Improving a nanobody against a bacterial sugar-transporter subunit, one candidate at a time

Target, the PTS sugar transporter subunit IIB from Bacillota: MKPTILVCCASSVATSTIVAGKVREILDDQGFDVEVIQSSFAEMNSKIEMRHPCLIMVTGAVSTPEDIPALVATPFLTGIGKEAIIEKMCEIVGQAVAGK
Starting nanobody: QVQLVESGGGLVQAGGSLTLSCVASGRIDSDYAIGWFRQAPGKEREFVAAILLRGGKTNYADSVKGRFTISRDDAKNTVYLQMNSLKPEETAVYYCAAFNLAEIVTRRSLLGYWGQGTQVTVSS

Predicted structure:
């Protein structure tokens, strides 16, 4: 099953698009075959239920389900702390691809 | 928990300067980064500047490099944004945000903290 990453930003569609693009680029470079979808905070729970993502990336203050890993995506916007986020993202996605 | 309060906004003429403050309360340690974002009317929120509390590494949006400086005062638990040579298009609500780089996964309720914002108006 193709893993899904949900990118969720407050009210900014442009911010979600920037983060989703960086996530796709990084995962594609690492050879992962995944789907990256975007959401507003208002749509987040509905998209989680429909798509059951393996990872949620957020740039704001929001509650996420405890059974799905979540990462703060703000480092993709600030350029500070990107390496740690990328490492953890690839770890989580790699486990999901392996059927974990 | 972490609460962030911005101050220092106001009305300034084009070419002028303004210093914003972000006072953090709660548990903030060296594993946090604190940054400034802004949102102009009808536009998306955009990154301005950020500082990593461990070691003080900074980064800036290209549009503000050389004019804006982010700094901190650990004794006051405060991060500053010095804005020089302000332009009318920099009129926006400026937000302070904090995020913990050491615990990136599985915060139960909130993955980042944001202030309420402070208005900056640059008149032409």
């Amino acid at each position: 099953m193709k893993p899904t990453i949900l990118v969720c930003c407050a009210s900014s569609v442009a911010t979600s698009t920037i983060v989703a693009g960086k996530v796709r680029e990084i995962l594609d470079d690492q050879g992962f075959d995944v789907e990256v979808i975007q959401s507003s905070f208002a749509e987040m729970n509905s998209k989680i239920e429909m798509r059951h993502p393996c990872l949620i990336m957020v740039t704001g203050a929001v509650s996420t389900p405890e059974d799905i890993p979540a990462l703060v995506a703000t480092p993709f916007l600030t350029g500070i702390g990107k390496e740690a986020i990328i490492e953890k993202m690839c770890e989580i996605v790699g486990q999901a691809v392996a059927g974990k | 928990q972490v609460q962030l309060v911005e101050s220092g906004g106001g009305l300034v003429q084009a070419g002028g300067s303004l210093t914003l403050s972000c006072v953090a309360s709660g548990r903030i340690d060296s594993d946090y980064a604190i940054g400034w974002f802004r949102q102009a009317p009808g536009k998306e929120r955009e990154f301005v500047a950020a500082i990593l509390l461990r070691g003080g590494k900074t980064n800036y949006a290209d549009s503000v490099k050389g004019r804006f400086t982010i700094s901190r005062d650990d004794a006051k638990n405060t991060v500053y944004l010095q804005m020089n040579s302000l332009k009318p298009e920099e009129t926006a609500v400026y937000y302070c945000a904090a995020f913990n780089l050491a615990e990136i996964v599985t915060r139960r309720s909130l993955l980042g903290y944001w202030g309420q914002g402070t208005q900056v108006t640059v008149s032409s």

Subunits of this family relay phosphate to sugars as bacteria take them up. The target surface considered here combines strand residues Val58, Thr59 and Ala70 to Val72, the loops at Ser11-Ser12, Gly60 to Pro69 and Gly79 to Gly81, and helix residues including Thr74, Pro75, Leu77, Thr78, Ala84, Ile85 and Lys88. It is largely greasy, with polar groups at its edges and an acidic pair, Glu66 and Asp67. Residues are numbered sequentially along each chain. The structures and the changes in binding described here are all predictions; none has been measured. Each candidate is compared with the parent sequence, meaning the best design up to that point.

The first candidate carries N59Q, in the nanobody's second binding loop. The starting design has no reliable predicted placement on the target, so what Asn59 touches is unknown. For the N59Q variant, binding to the target probably deteriorates, and the parent sequence stays as it is. The variant has no reliable placement either. Glutamine keeps the same polar group on a longer side chain, so the extra length may be what hurts.

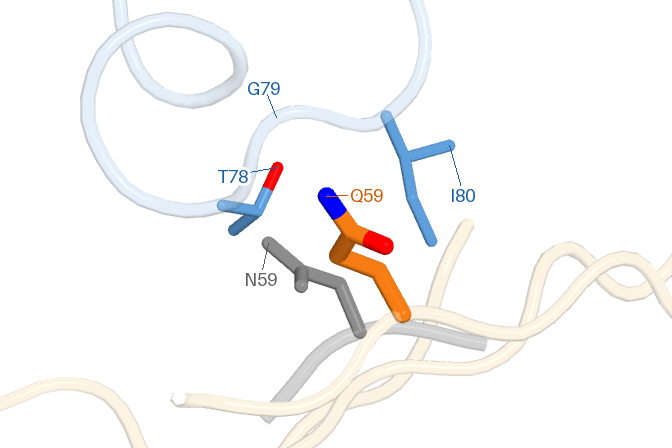
Close-up of N59Q, with the old side chain in gray, the new one in orange, and the target's Thr78, Gly79 and Ile80 in blue. In every panel, a dashed line is a polar contact in that particular model; the text follows the consensus of the predictions, so the two can differ.

The next candidate combines two edits in the third binding loop, L101F and V105I. The contacts of Leu101 and Val105 are still unknown. The predicted change in binding for the pair is a decrease, and the parent sequence is kept. Both edits add bulk to greasy side chains, but with no dependable placement the loss can't be assigned to either one.

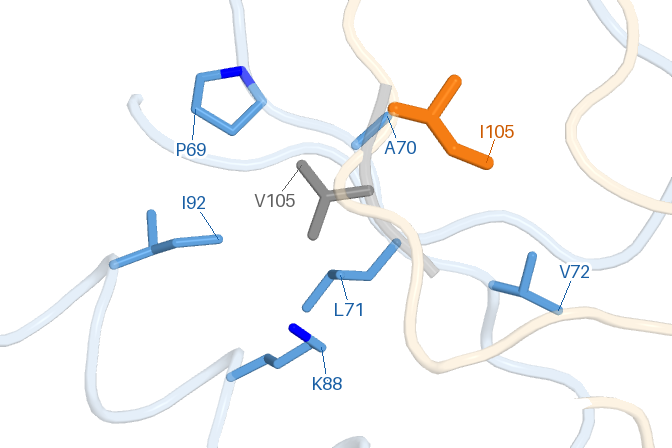
Close-up of V105I, with the target's Pro69, Ala70, Leu71, Val72, Lys88 and Ile92.

L52P comes next, back in the second loop, where the contacts of Leu52 are also unresolved. Basically, L52P is expected to push binding downward, so the parent sequence does not change. No new contacts can be read. Proline is rigid and smaller than leucine, and either property could disturb the loop.

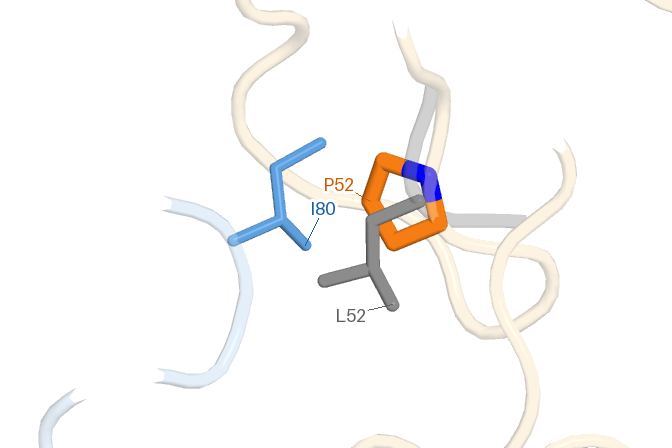
Close-up of L52P, with the target's Ile80.

F99Y, at the start of the third loop, adds a hydroxyl group to an aromatic ring. What Phe99 touches in the parent is unknown. For the F99Y variant, binding to the target probably improves, and by a large margin, so it becomes the parent sequence. The complex now has a dependable predicted placement. Tyr99 lies against the target's Val72, Thr74 and Pro75, and its side chain hydrogen-bonds to Thr78 and to the backbone of Ile80. The likely reason is that tyrosine keeps the ring and adds a polar group where the target offers partners.

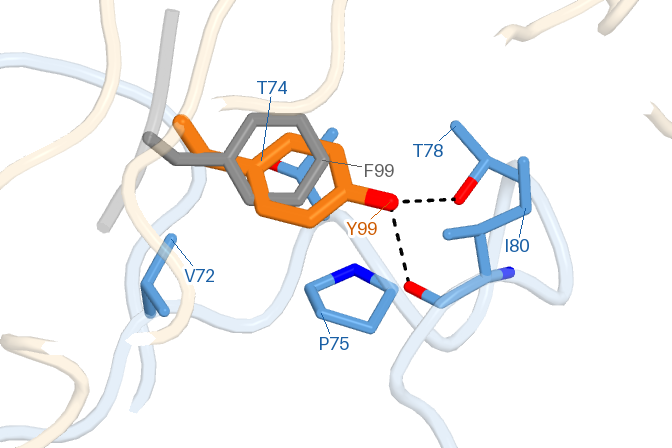
Close-up of F99Y, with the target's Val72, Thr74, Pro75, Thr78 and Ile80.

The next candidate joins R108G and G112D, both in the third loop. In the parent, Arg108 forms a salt bridge with the target's Glu66, and its backbone hydrogen-bonds to Ser63 and Thr64. Gly112 pairs with Ala61, backbone to backbone. The predicted change in binding is an increase, and both edits are carried forward. Gly108 keeps only light contact with Ser63 to Glu66, while the side chain of Asp112 hydrogen-bonds to Thr74 and to the backbone of Gly60. Nearby, Arg107 now rests on Pro69. The new polar bonds may outweigh the lost salt bridge, but the two edits are not separated here.

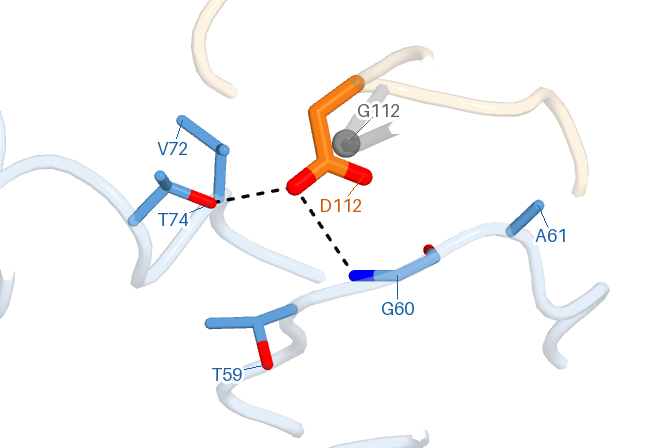
Close-up of G112D, with the target's Thr59, Gly60, Ala61, Val72 and Thr74.

L52I returns to the second loop, where Leu52 sits against the target's Ile80. Basically, L52I is predicted to push binding downward, and the parent sequence stays. Ile52 only grazes Ile80. The two side chains are equally greasy and equal in size, so shape probably matters here.

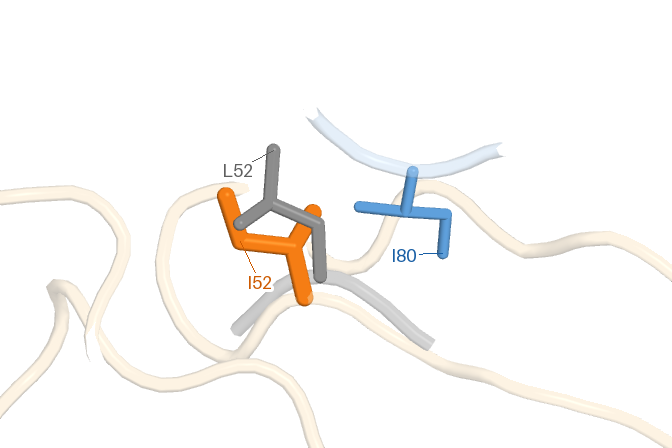
Close-up of L52I, with the target's Ile80.

T106W places a large aromatic side chain in the third loop. Thr106 meets the target through its backbone, which pairs with that of Ala70. For the T106W variant, binding to the target probably persists about unchanged, so the edit is not adopted. The backbone pairing with Ala70 remains. Since the side chain has no listed contact before or after, the swap may simply matter little.

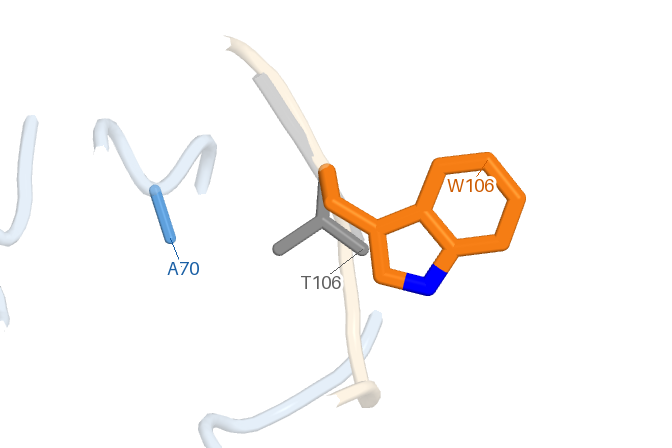
Close-up of T106W, with the target's Ala70.

N59Y tests position 59 again, now with its contacts visible. The side chain of Asn59 hydrogen-bonds to the backbone of the target's Thr78 and rests on Ile80. The predicted change in binding is a large decrease, and the parent sequence is retained. The variant has no reliable placement. A bulky ring probably cannot replace the compact, polar asparagine.

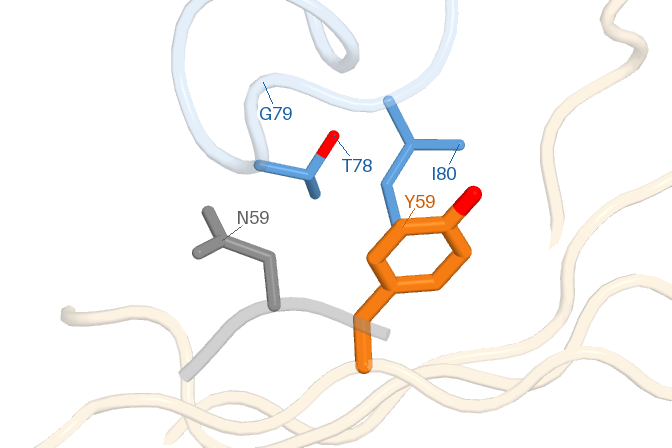
Close-up of N59Y, with the target's Thr78, Gly79 and Ile80.

Y99K replaces the tyrosine that lies against Thr74 and Pro75 and hydrogen-bonds to Thr78 and the backbone of Ile80. Basically, Y99K is expected to push binding sharply downward, and the parent sequence stands. No dependable placement remains. Lysine brings a positive charge and lacks the aromatic ring, a likely handicap on this partly greasy patch.

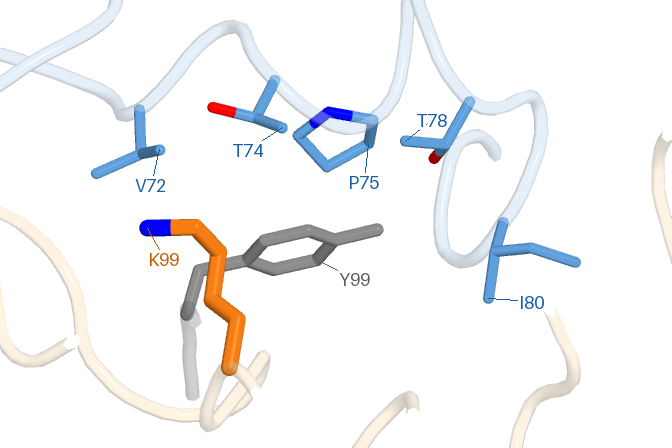
Close-up of Y99K, with the target's Val72, Thr74, Pro75, Thr78 and Ile80.

L101F now appears alone. Leu101 rests on the target's Gly81. For the L101F variant, binding to the target probably deteriorates, and the parent sequence is unchanged. Phe101 keeps Gly81 and reaches Ile85, and Arg107 gains a salt bridge with Glu66. However, the binder's Ile104 loses its backbone pairing with Val72 and its contacts with Val72 and Ala84. The larger ring may be crowding its neighbors.

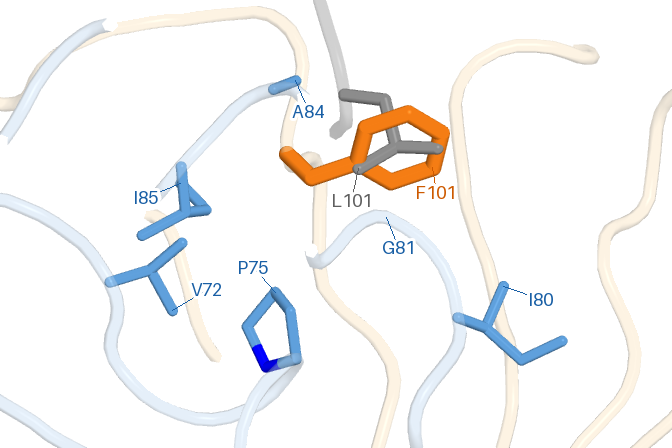
Close-up of L101F, with the target's Val72, Pro75, Ile80, Gly81, Ala84 and Ile85.

The next candidate pairs N59Y with G108E. Asn59 holds the Thr78 backbone and Ile80, while Gly108 lightly touches Ser63 to Glu66. The predicted change in binding is a large decrease, so neither edit is kept. Again there is no reliable placement. N59Y alone is already predicted to be very harmful, so the effect of Glu108 is unresolved, though a negative charge near the target's Glu66 is unlikely to help.

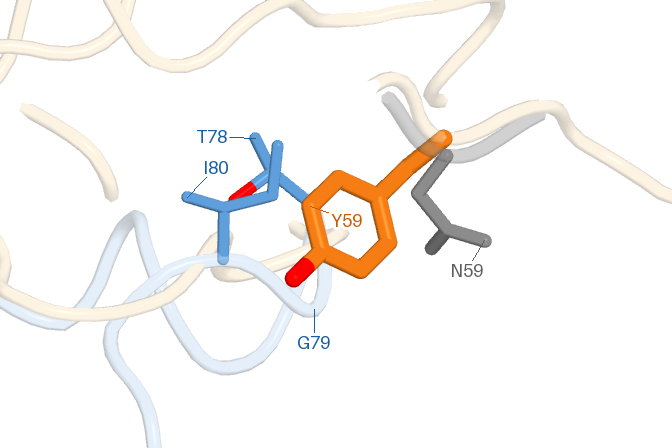
Close-up of N59Y from the N59Y and G108E pair, laid onto the earlier design's pose, with the target's Thr78, Gly79 and Ile80.

L101V trims the side chain that rests on Gly81. Basically, L101V is predicted to push binding upward, and it joins the parent sequence. Val101 makes only slight contact with the target's Ile80, Gly81 and Ala84, so the contacts do not explain the gain. A smaller side chain may fit more easily here.

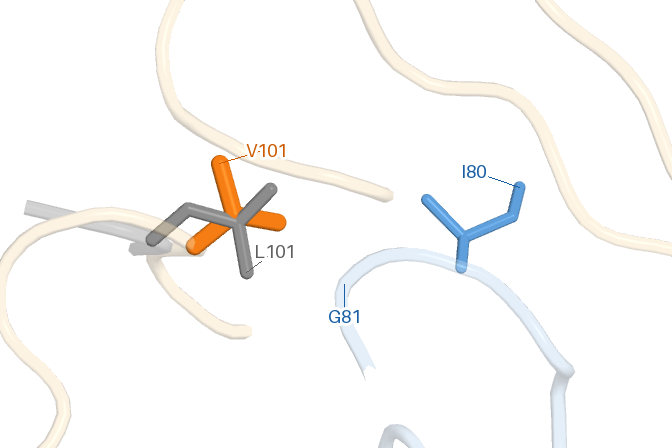
Close-up of L101V, with the target's Ile80 and Gly81.

G108Q gives position 108 a polar, uncharged side chain in place of the glycine that lightly touches Ser63 to Glu66. For the G108Q variant, binding to the target probably deteriorates badly, and the parent sequence remains. Gln108 finds no lasting contact. Elsewhere, the binder's Glu44 loses its hydrogen bond to Ser12, Asn59 leaves Ile80, and Arg107 releases the backbone of Asp67. The added bulk may be hard to accommodate.

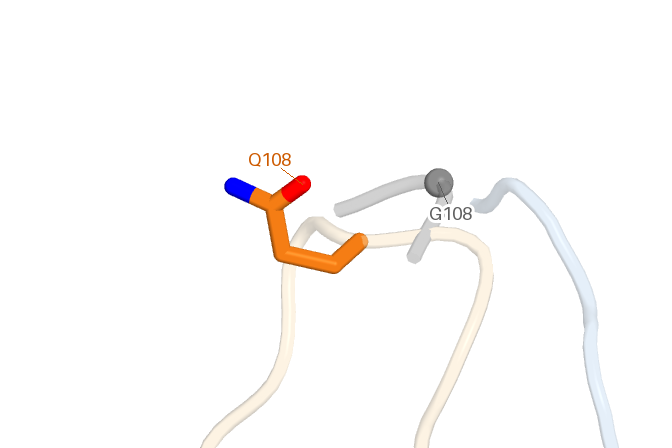
Close-up of G108Q, with the old binder laid onto the new pose and no target residue close enough to be drawn.

T106Y puts another aromatic residue where Thr106 pairs with the backbone of Ala70. The predicted change in binding is a decrease, and the edit is dropped. The pairing with Ala70 survives, but Glu44 loses Ser12, and Ile104 loses its contact with Leu71 and its backbone pairing with Val72. These losses may matter, though nothing at position 106 itself explains them.

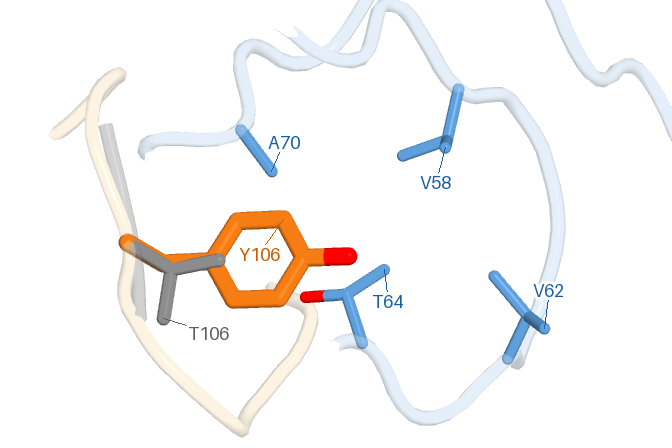
Close-up of T106Y, with the target's Val58, Val62, Thr64 and Ala70.

The next candidate combines L52M and T106D. Leu52 rests on Ile80, and Thr106 pairs with the backbone of Ala70. Basically, the pair is expected to push binding downward, and the parent sequence is kept. Both of those contacts persist, while Arg107 loses its hydrogen bond to the backbone of Asp67. The contacts say little about the cause, and neither edit can be singled out.

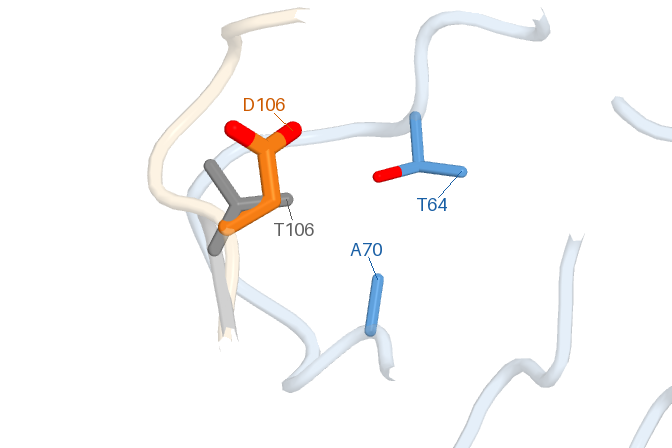
Close-up of T106D, with the target's Thr64 and Ala70.

I104V and T106G arrive together. Ile104 lies against the target's Leu71, Val72, Ala84, Ile85 and Lys88 and pairs with the backbone of Val72, while Thr106 pairs with that of Ala70. For this variant, binding to the target probably improves, and both edits enter the parent sequence. Val104 gives up only Lys88, both backbone pairings hold, and Val101 now sits firmly on Gly81. Slimmer side chains may let the loop settle, but the gain belongs to the pair.

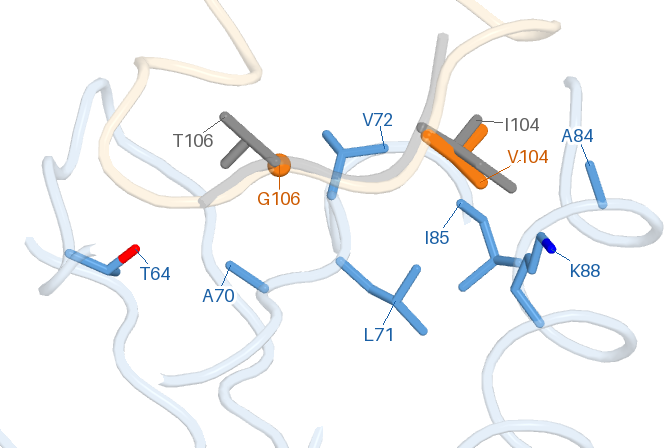
Close-up of I104V and T106G, with the target's Thr64, Ala70, Leu71, Val72, Ala84, Ile85 and Lys88.

L111Y changes a leucine buried against the target's Val58, Ala70, Leu71 and Val72. The predicted change in binding is a large decrease, and the parent sequence stays. Tyr111 touches only Ala61, and the neighboring Leu110 shifts from Ala61, Val62 and Ser63 toward Val58 and Ala70. A larger side chain with a polar hydroxyl probably suits this greasy patch poorly.

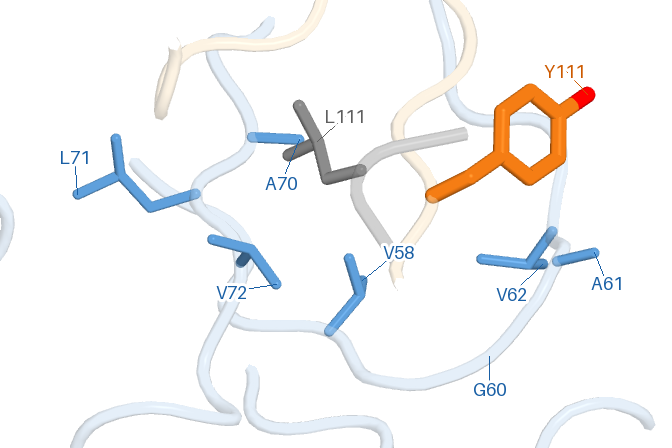
Close-up of L111Y, with the target's Val58, Gly60, Ala61, Val62, Ala70, Leu71 and Val72.

The best design is therefore the one carrying F99Y, R108G, G112D, L101V, I104V and T106G, and its predicted binding is far better than that of the starting nanobody.

Final nanobody: QVQLVESGGGLVQAGGSLTLSCVASGRIDSDYAIGWFRQAPGKEREFVAAILLRGGKTNYADSVKGRFTISRDDAKNTVYLQMNSLKPEETAVYYCAAYNVAEVVGRGSLLDYWGQGTQVTVSS

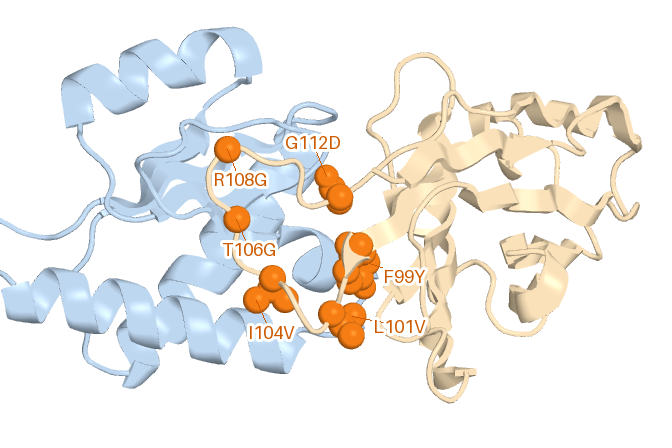
The whole final complex, with the target in pale blue, the binder in pale orange, and the side chains that differ from the start as orange spheres.

What does this target want from a binder? The predictions favor a tyrosine at position 99, aromatic against Thr74 and Pro75 and polar toward Thr78 and Ile80; lysine there is strongly disfavored. They favor leucine at 111, filling the greasy patch formed by Val58 and Ala70 to Val72, where tyrosine does badly. Asparagine at 59 should stay, since both glutamine and tyrosine are predicted to weaken binding. Leucine at 52 also looks best against Ile80: isoleucine and proline each do worse, while methionine was tried only alongside T106D.

Along the third loop, small is the safer choice. Valine is favored over leucine at 101, and phenylalanine is not. Glycine at 108 is favored over glutamine, although its advantage over the original arginine was seen only together with G112D. Asp112 makes convincing polar contacts with Thr59, Gly60, Ala61 and Thr74, but shares its credit in the same way. Valine at 104 and glycine at 106 likewise improved things only as a pair. Position 106 seems to work mainly through its backbone: tryptophan is neutral there and tyrosine harmful.

In the framework, Glu44 bonds to Ser12 and Val13, while Phe37 and Phe47 cover Leu77 and Thr78. These positions were never varied, so keeping them is a sensible precaution rather than a tested rule. Above all, the predictions advise against bulk in the tight parts of the third loop and against losing the polar bonds to Thr78 and Ile80.